# Substitutions in a minibinder against cytidine deaminase

The starting design was a helical minibinder of 82 residues, modelled with the loop between its first two helices lying against cytidine deaminase. All structures and binding outcomes described here were computed, and none was measured in an experiment.

Target sequence: MDYKKLIKVALDYRNRAYSPYSDFKVGAAVLFESGEIYGGCNIENASFGATNCAERTGIFKGISEGESKIKAIAIVGSLEEYTYPCGICRQVIAEFGDEDIKVILAKSENDYIEKEMKEILPGAFKKDALGK

Starting binder sequence: GRKFSKEEIQQKALRVLRRAMANFYMQAIVNLVRKFMNYLEEKFGKKNVELTEREFIREMSSFFKEKFGVDFPEHEVYYYLN

Predicted structure:
Amino acid sequence: MDYKKLIKVALDYRNRAYSPYSDFKVGAAVLFESGEIYGGCNIENASFGATNCAERTGIFKGISEGESKIKAIAIVGSLEEYTYPCGICRQVIAEFGDEDIKVILAKSENDYIEKEMKEILPGAFKKDALGK
Amino acid sequence: GRKFSKEEIQQKALRVLRRAMANFYMQAIVNLVRKFMNYLEEKFGKKNVELTEREFIREMSSFFKEKFGVDFPEHEVYYYLN
Repeated sequence: MDYKKLIKVALDYRNRAYSPYSDFKVGAAVLFESGEIYGGCNIENASFGATNCAERTGIFKGISEGESKIKAIAIVGSLEEYTYPCGICRQVIAEFGDEDIKVILAKSENDYIEKEMKEILPGAFKKDALGK
Repeated sequence: GRKFSKEEIQQKALRVLRRAMANFYMQAIVNLVRKFMNYLEEKFGKKNVELTEREFIREMSSFFKEKFGVDFPEHEVYYYLN
């Protein structure tokens, strides 16, 4: 499967986000080695620790249906900047796959970058995110 | 107490929210920081609000209560700040 289909699922799920606090919408599409795709969106919570990212939503959906190993994951947040996995979700992705997992950061079906897990862990978060 | 500049307030708000939300999406956290800074500007009527640590903790707790009806107690703000 090419990544355009996976990104389309992520875009569709982005529209389902529950983000009343931040107004930030993220969709994810998780391709498992079985060939099945599970979409998810971010779901914020007033109990901040219970806030759930899009990729974790999609991963746990697939795991609960019997999937075991992630082949690729597409993430769409901002349509102007690539959205990286949140800190917890990088570890969750790594739990269910190996270094060959493809992480697709997309703005649209035609505008995406492909990352390897080593590029995502641990350097995807930087303390200067508020800088210009 | 010593007053924090606008820039220090932004960085401290980022620190608190990143910790409270367990390193959630950075853009989501930045959006919340922006909302907090806008709340301060509206409340105090100026662009370059300065706050002591005690005032920062109180204002962050009040922001969540007033804006969202969410309880973010001062002792939790203090905890995540330090």

In that central loop, binder Phe24 rested on target Glu44, Thr51 and Cys53, while binder Tyr25 hydrogen-bonded to target Glu55 and the backbone of Ala54. Binder helix 2 ran alongside the target loop from Tyr21 to Phe24. Binder Met21, Phe64 and Phe72 gathered around target Phe48, and binder Phe68 and Val70 lay against target Tyr21. This design was the first baseline, the best design so far against which a step was compared.

## Step 1: p.Tyr25Val and p.Lys35Leu

The predicted effect of p.Tyr25Val with p.Lys35Leu was strongly unfavorable for binding. Besides its hydrogen bonds, binder Tyr25 had packed among target residues including Phe24, Val26 and Thr83. Binder Lys35, in helix 2, had formed a salt bridge with target Asp23 and a hydrogen bond to the target Tyr21 backbone. Neither new side chain could supply such polar bonds, but the variant had no reliable pose to inspect. The baseline was kept.

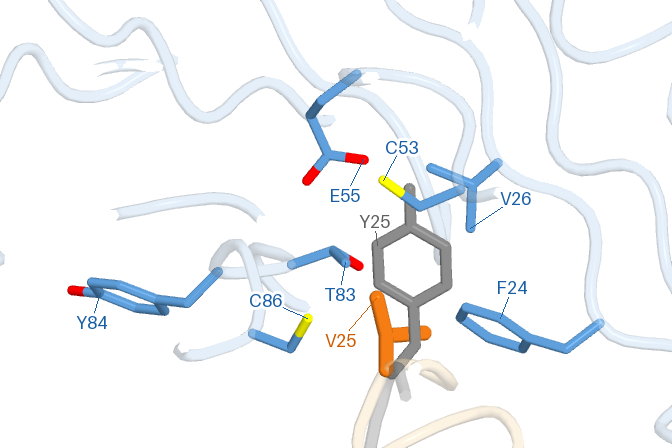
Binder p.Tyr25Val, with the old side chain gray, the new one orange, and target residues including Val26, Glu55 and Thr83 blue. Throughout, dashed lines are the polar contacts of just the one model drawn; the text goes by what most predictions agree on, which may be fewer bonds.

## Step 2: p.Asn23Ala

With p.Asn23Ala, the binder was expected to bind more tightly. This central loop position traded a backbone hydrogen bond with target Gly87 for packing against target Thr51. Binder Phe24 left target Cys53, and both it and binder Val70 reached target Phe48, so the gain may have come from a resettling of the interface. This became the baseline.

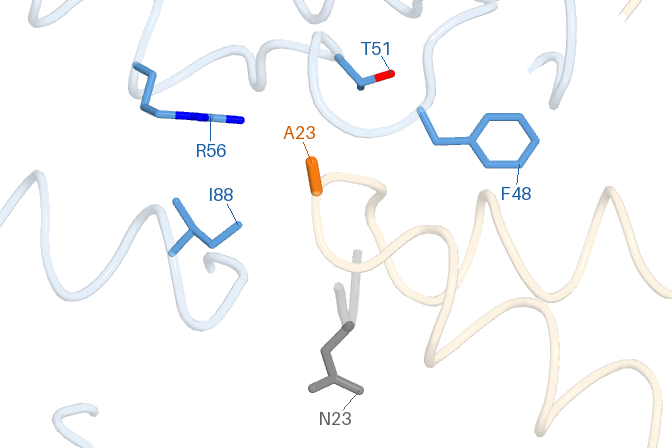
Binder p.Asn23Ala near target Phe48, Thr51, Arg56 and Ile88, with the old binder laid onto the new pose.

## Step 3: p.Tyr25Leu and p.Ala28Ser

Once p.Tyr25Leu and p.Ala28Ser were in the sequence, predicted affinity was far lower, and the pair was dropped. Leucine lacked the hydroxyl to bond with target Ala54 and Glu55, and serine put a polar group in helix 2 where alanine had met target Phe24. The binder could not be placed with confidence, leaving either explanation tentative.

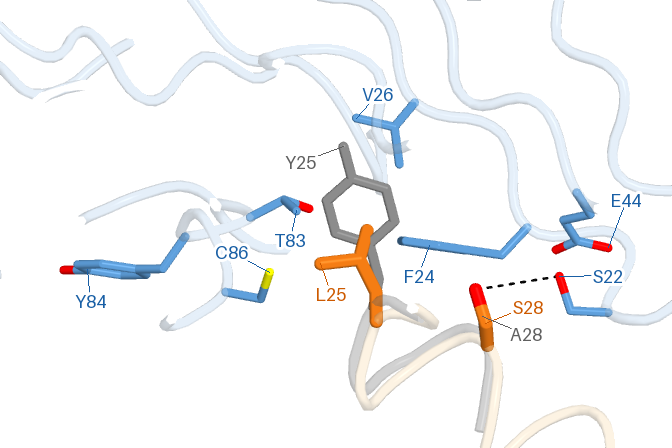
Binder p.Tyr25Leu and p.Ala28Ser with target Ser22, Phe24, Val26 and Thr83.

## Step 4: p.Phe72Val

If p.Phe72Val were made, the prediction indicated, binding would probably be severely compromised. The loop phenylalanine had leaned on target Phe48, which the shorter valine no longer steadily reached. Binder Phe24 and Val70 also lost that ring, and binder Ala23 lost target Thr51, suggesting that the large side chain supported the surrounding packing. Phenylalanine stayed.

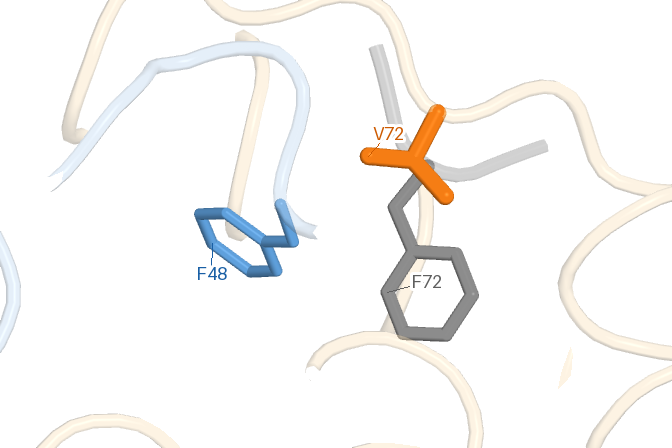
Binder p.Phe72Val beside target Phe48.

## Step 5: p.Phe24Trp, p.Gln27Gly and p.Val70Ile

Engineered into the baseline, p.Phe24Trp, p.Gln27Gly and p.Val70Ile tightened modelled binding. Tryptophan kept the packing against target Glu44, Phe48 and Thr51, extended to target Tyr21, and added hydrogen bonds to target Thr51 and the Phe48 backbone. Glycine in helix 2 gave up most of the contact with target Phe24, while isoleucine kept valine's partners. Binder Ala23 drew back from target Thr51.

The indole, a broader ring with a hydrogen-bond donor, plausibly suited this partly polar surface, although no substitution was tested alone. All three were carried forward.

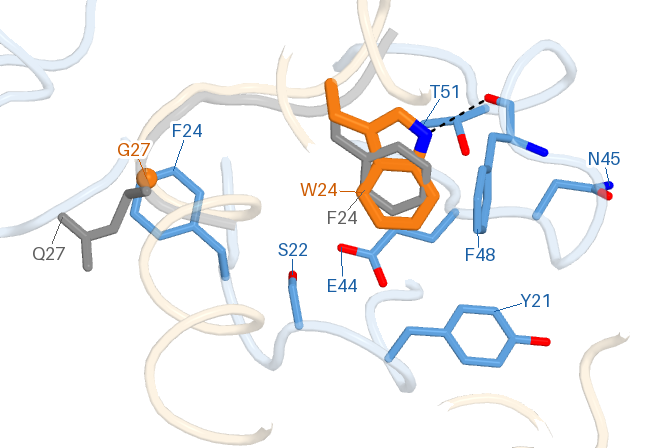
Binder p.Phe24Trp and p.Gln27Gly with target Tyr21, Phe24, Glu44, Phe48 and Thr51.

## Step 6: p.Ala20Leu and p.Ala23Arg

Judged against the baseline, p.Ala20Leu with p.Ala23Arg conferred diminished predicted binding. Leucine in helix 1 touched target Phe48, as alanine had. Arginine reached target Ile88 but brought a positive charge close to target Arg56. Binder Trp24 lost its hydrogen bond to target Thr51, and binder Phe72 lost target Phe48. Repulsion or crowding could have been responsible, and neither substitution was kept.

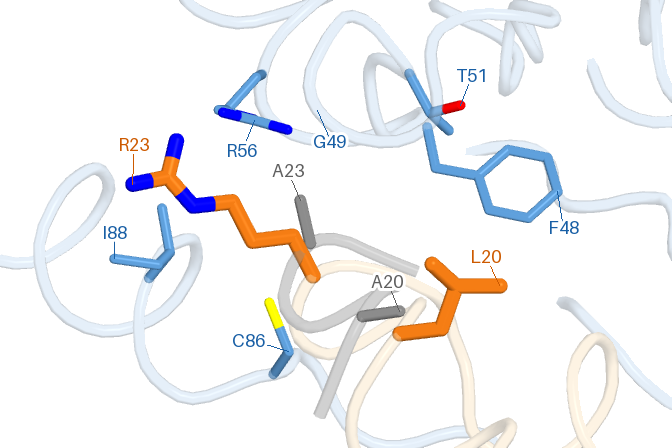
Binder p.Ala23Arg and p.Ala20Leu with target Phe48, Arg56 and Ile88.

## Step 7: p.Leu14Ile, p.Tyr25Lys and p.Gly27Ile

For p.Leu14Ile, p.Tyr25Lys and p.Gly27Ile, the computed effect was strongly unfavorable for binding. Lysine formed a salt bridge with target Glu55 and bonded to the target Tyr84 backbone, but lost tyrosine's packing against target Phe24, Asn42 and Cys53. Binder Ile14, in helix 1, let go of target Leu130, while binder Ile27 met target Phe24. The new charge pair apparently could not offset the combined losses, and the baseline stood.

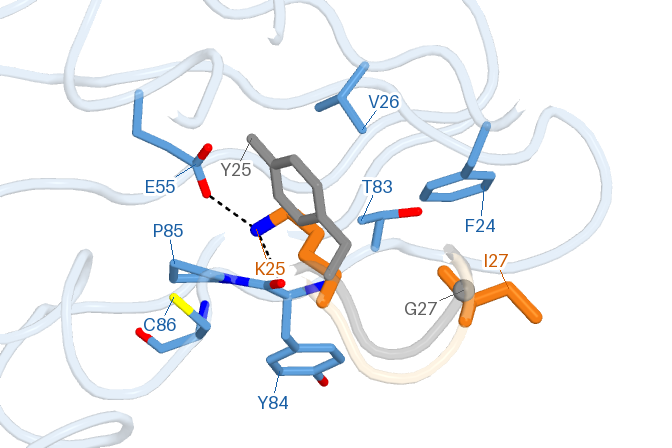
Binder p.Tyr25Lys and p.Gly27Ile with target Phe24, Glu55 and Tyr84.

## Step 8: p.Leu32Ile

With p.Leu32Ile, the binder was expected to bind about as tightly as before. This helix 2 position stayed against target Ser22 and added target Tyr21. The two similarly sized hydrophobic side chains seemed interchangeable despite the extra contact, and leucine was retained.

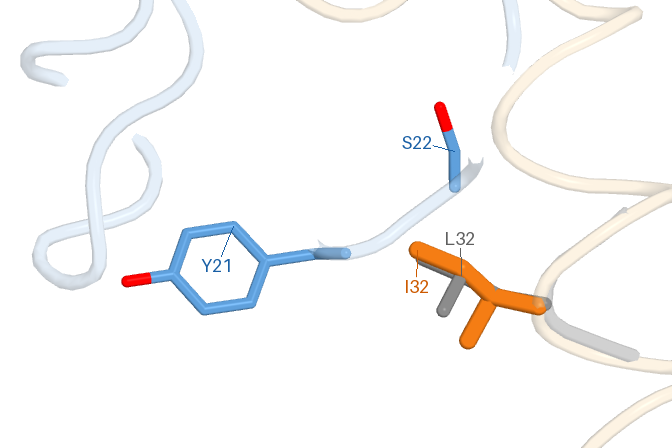
Binder p.Leu32Ile beside target Tyr21 and Ser22.

## Step 9: p.Arg18Asp, p.Ala23Tyr and p.Phe72Ile

Once p.Arg18Asp, p.Ala23Tyr and p.Phe72Ile were in place, computed affinity was lower. Aspartate removed a helix 1 positive charge near target Lys126 but found no steady partner. Tyrosine settled against target Cys86 and Ile88, which alanine had only grazed. Isoleucine still touched target Phe48, though binder Ala20 no longer did. Poorer packing around that ring may have outweighed any gains, and the set was discarded.

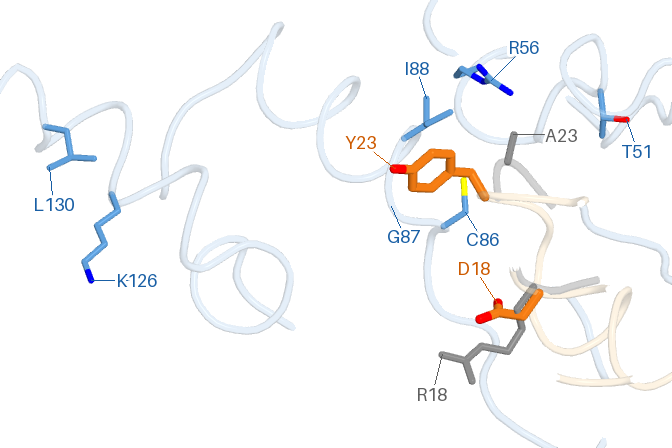
Binder p.Ala23Tyr and p.Arg18Asp with target Cys86, Ile88 and Lys126.

## Step 10: p.Ala23Gly, p.Leu32Gln and p.Phe68Met

If p.Ala23Gly, p.Leu32Gln and p.Phe68Met were made, binding would probably be compromised, according to the prediction. Glycine skimmed the same surface as alanine, glutamine stayed on target Ser22, and methionine in helix 3 stayed on target Tyr21. Only the packing of binder Asn31 against target Ser22 disappeared, so the contacts explained little. The baseline was unchanged.

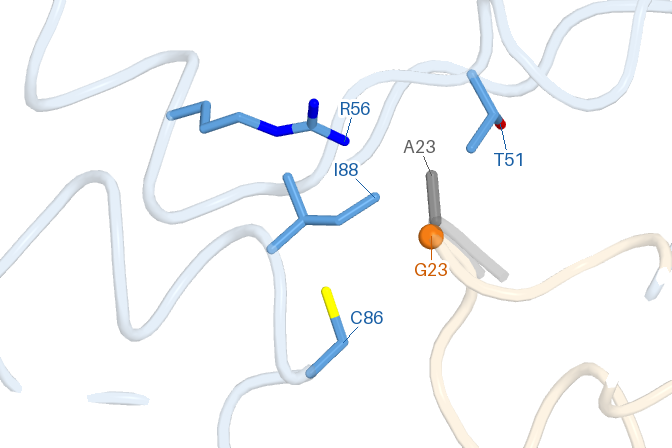
Binder p.Ala23Gly near target Thr51, Arg56, Cys86 and Ile88.

## Step 11: p.Ala23Asn and p.Phe68Leu

Built into the baseline, p.Ala23Asn and p.Phe68Leu tightened predicted binding, and both were carried forward. Leucine preserved the contact with target Tyr21. Where alanine had made only glancing contact, asparagine hydrogen-bonded to the target backbone at Phe48, Gly49 and Thr51.

This restored the residue removed in step 2, which had then bonded to target Gly87 through its backbone. Its value may have depended on its surroundings, now including binder Trp24, but its contribution could not be separated from leucine's.

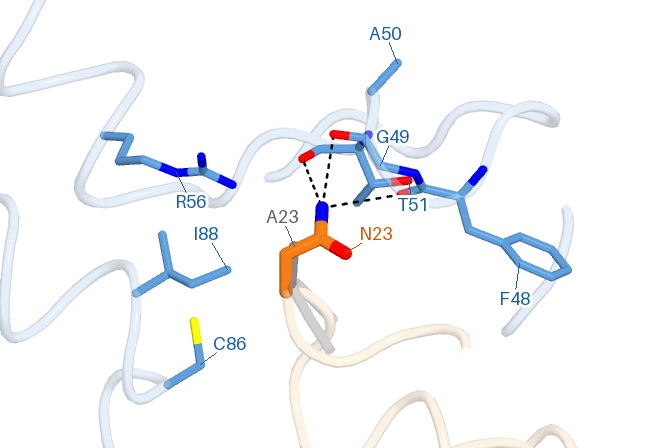
Binder p.Ala23Asn with target Phe48, Gly49 and Thr51.

## Step 12: p.Met21Lys

Compared with the baseline, p.Met21Lys conferred greatly diminished modelled binding. Lysine still lay against target Phe48 from the central loop, but binder Trp24 lost its packing on that ring. Placing a charge in this hydrophobic cluster probably carried a desolvation cost. Methionine was kept.

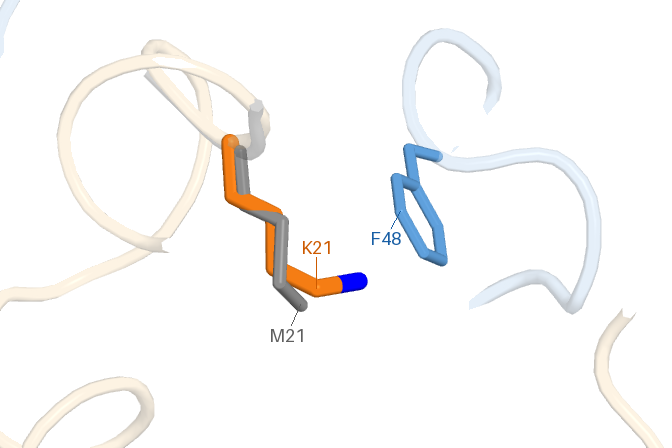
Binder p.Met21Lys beside target Phe48.

## Step 13: p.Tyr25Val, p.Ala28Met and p.Lys35Leu

The predicted effect of p.Tyr25Val, p.Ala28Met and p.Lys35Leu was strongly unfavorable for binding. As in step 1, the side chains that bonded to target Glu55 and Asp23 were gone, and no dependable pose emerged. Neither the newer baseline nor a longer side chain at the position facing target Phe24 rescued the pair. The set was dropped.

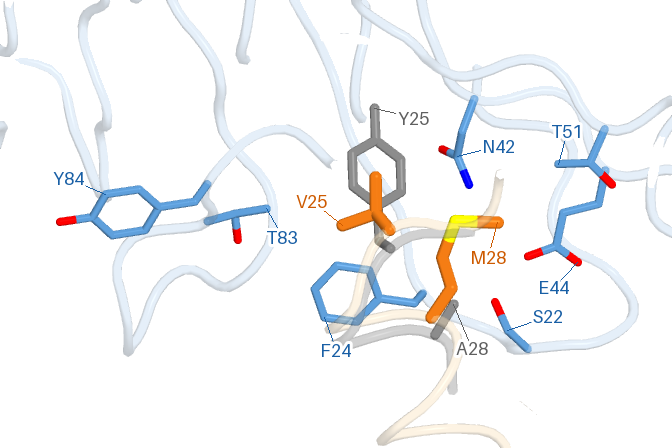
Binder p.Tyr25Val and p.Ala28Met with target Phe24, Asn42, Glu44 and Thr83.

## Step 14: p.Phe64Gln

With p.Phe64Gln, the binder was expected to bind less tightly. The helix 3 phenylalanine had rested against target Phe48, whereas polar glutamine hardly reached it. Lost hydrophobic cover for that ring was the likely cause, and phenylalanine remained.

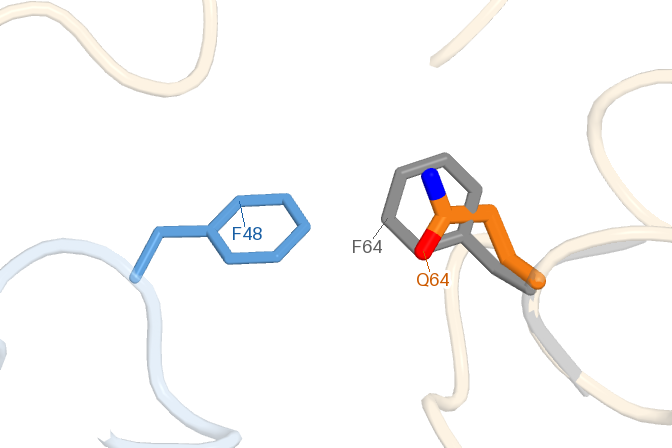
Binder p.Phe64Gln beside target Phe48.

## Step 15: p.Ile70Ala

Once p.Ile70Ala was in the sequence, predicted affinity was lower. The loop isoleucine had spanned target Tyr21, Ala46 and Phe48, but alanine reached only Ala46. Binder Ala20 also lost target Phe48. The position appeared to need enough bulk to bridge the target's rings, and isoleucine stayed.

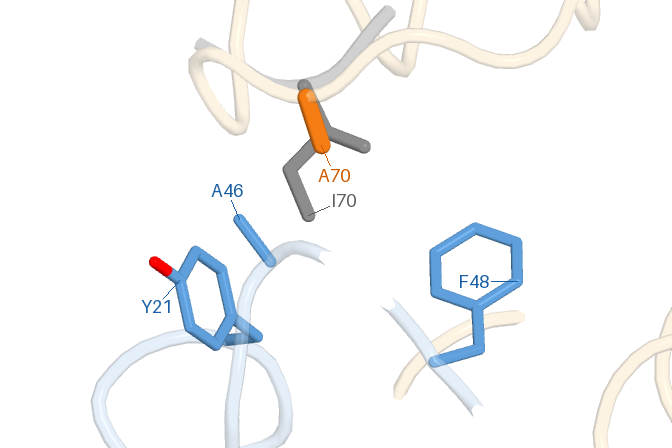
Binder p.Ile70Ala with target Tyr21, Ala46 and Phe48.

## Step 16: p.Ala22Gln and p.Asn31Pro

Were p.Ala22Gln and p.Asn31Pro made, modelling suggested, binding would probably be badly compromised. Glutamine in the central loop only brushed target Cys86 and Ile88, like alanine. Proline lost asparagine's hydrogen bond to the target Ser22 backbone and most of its packing there. Lacking a backbone amide hydrogen, it may also have disturbed helix 2. Binder Asn23 gained contacts with target Gly49 and Arg56, but the pair was not kept.

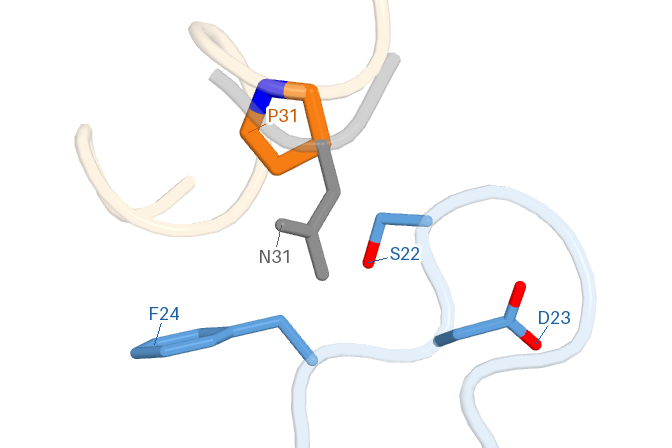
Binder p.Asn31Pro with target Ser22, Asp23 and Phe24.

## Step 17: p.Met21Tyr, p.Ala22Tyr and p.Gly27Ser

Introduced into the baseline, p.Met21Tyr, p.Ala22Tyr and p.Gly27Ser greatly loosened computed binding. The new side chains met target Phe48, Ile88 and Phe24, respectively, yet binder Asn23 lost its hydrogen bond to the target Phe48 backbone. Adjacent bulky rings may have strained the central loop, although the contacts did not account for so large a drop. The baseline stood.

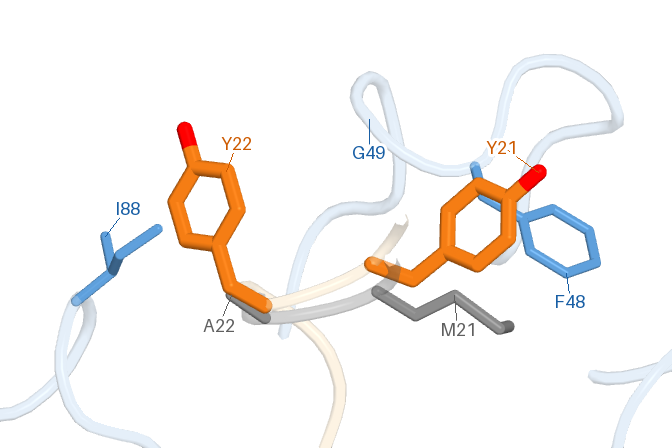
Binder p.Ala22Tyr and p.Met21Tyr with target Phe48, Gly49 and Ile88.

## Step 18: p.Tyr25Met, p.Ala28Glu and p.Leu68Val

Judged against the baseline, p.Tyr25Met, p.Ala28Glu and p.Leu68Val conferred much weaker predicted binding. Methionine still touched target Val26, Cys53 and Glu55 but lost tyrosine's hydrogen bonds and its other packing. Glutamate bonded to target Asn42 while approaching the like charge of target Glu44, and valine remained on target Tyr21. An underfilled pocket and repulsion were both plausible causes. None was carried forward.

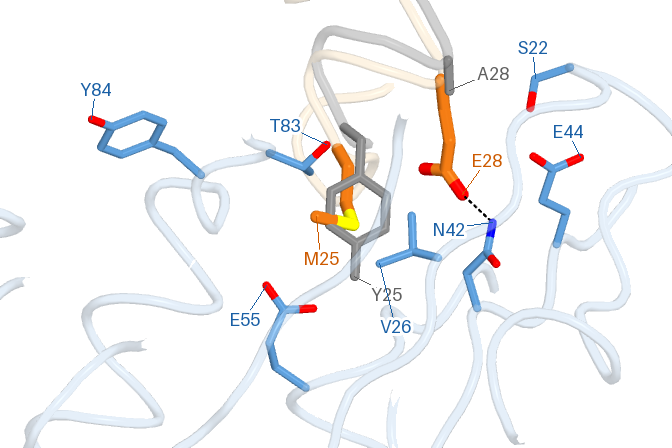
Binder p.Tyr25Met and p.Ala28Glu with target Val26, Asn42, Glu44 and Glu55.

## Step 19: p.Ala22Leu and p.Leu32Tyr

For p.Ala22Leu with p.Leu32Tyr, the modelled effect was strongly unfavorable for binding. Leucine pressed against target Ile88, tyrosine reached target Tyr21 as well as Ser22, and the binder shifted. Binder Trp24 picked up target Asn52 and Cys53, while binder Asn23 exchanged its hydrogen bonds to target Phe48, Gly49 and Thr51 for a backbone bond to Gly87. The added bulk seemed to have displaced the loop, and the pair was discarded.

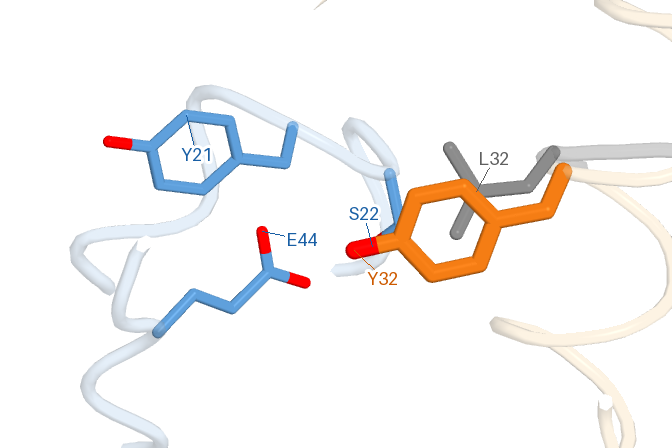
Binder p.Leu32Tyr with target Tyr21, Ser22 and Glu44.

## The final design

The best design was the baseline from step 11, with a confidently modelled interface and far better predicted binding than the start. It carried p.Phe24Trp, p.Gln27Gly, p.Phe68Leu and p.Val70Ile, with binder position 23 back at asparagine.

Final binder sequence: GRKFSKEEIQQKALRVLRRAMANWYMGAIVNLVRKFMNYLEEKFGKKNVELTEREFIREMSSFFKEKLGIDFPEHEVYYYLN

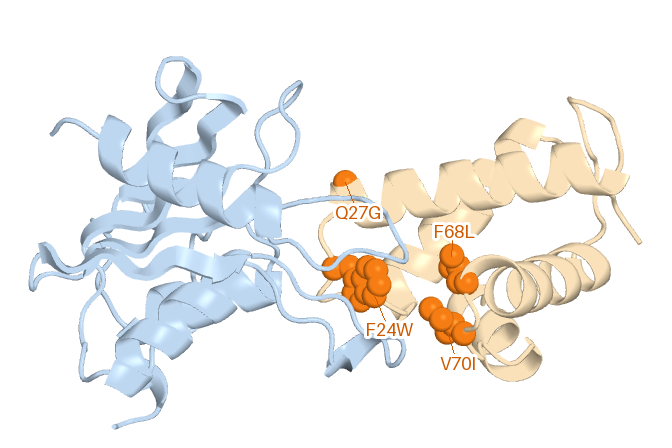
The whole final complex, with the target pale blue, the binder pale orange, and side chains that differ from the start as orange spheres.

## What this target wants from a binder

The predictions favored a central loop combining aromatic packing with hydrogen bonds: binder Tyr25 reaching target Ala54 and Glu55, and binder Trp24 and Asn23 engaging the target from Phe48 to Thr51. Every design lacking Tyr25 fared far worse, although each carried other substitutions too.

They also favored hydrophobic cover for target Phe48, from binder Met21, Phe64, Ile70 and Phe72. Leucine at binder position 68 sufficed against target Tyr21. In helix 2, the best design kept small residues at 27 and 28, Asn31 bonded to target Ser22, and Lys35 paired with target Asp23, though none was tested alone. Binder position 32 accepted leucine or isoleucine.

The changes most clearly disfavored by the predictions were charged, polar or smaller replacements in the cluster around target Phe48. Combined substitutions also argued against bulk at binder position 22, proline in helix 2, and like charges beside target Arg56 or Glu44.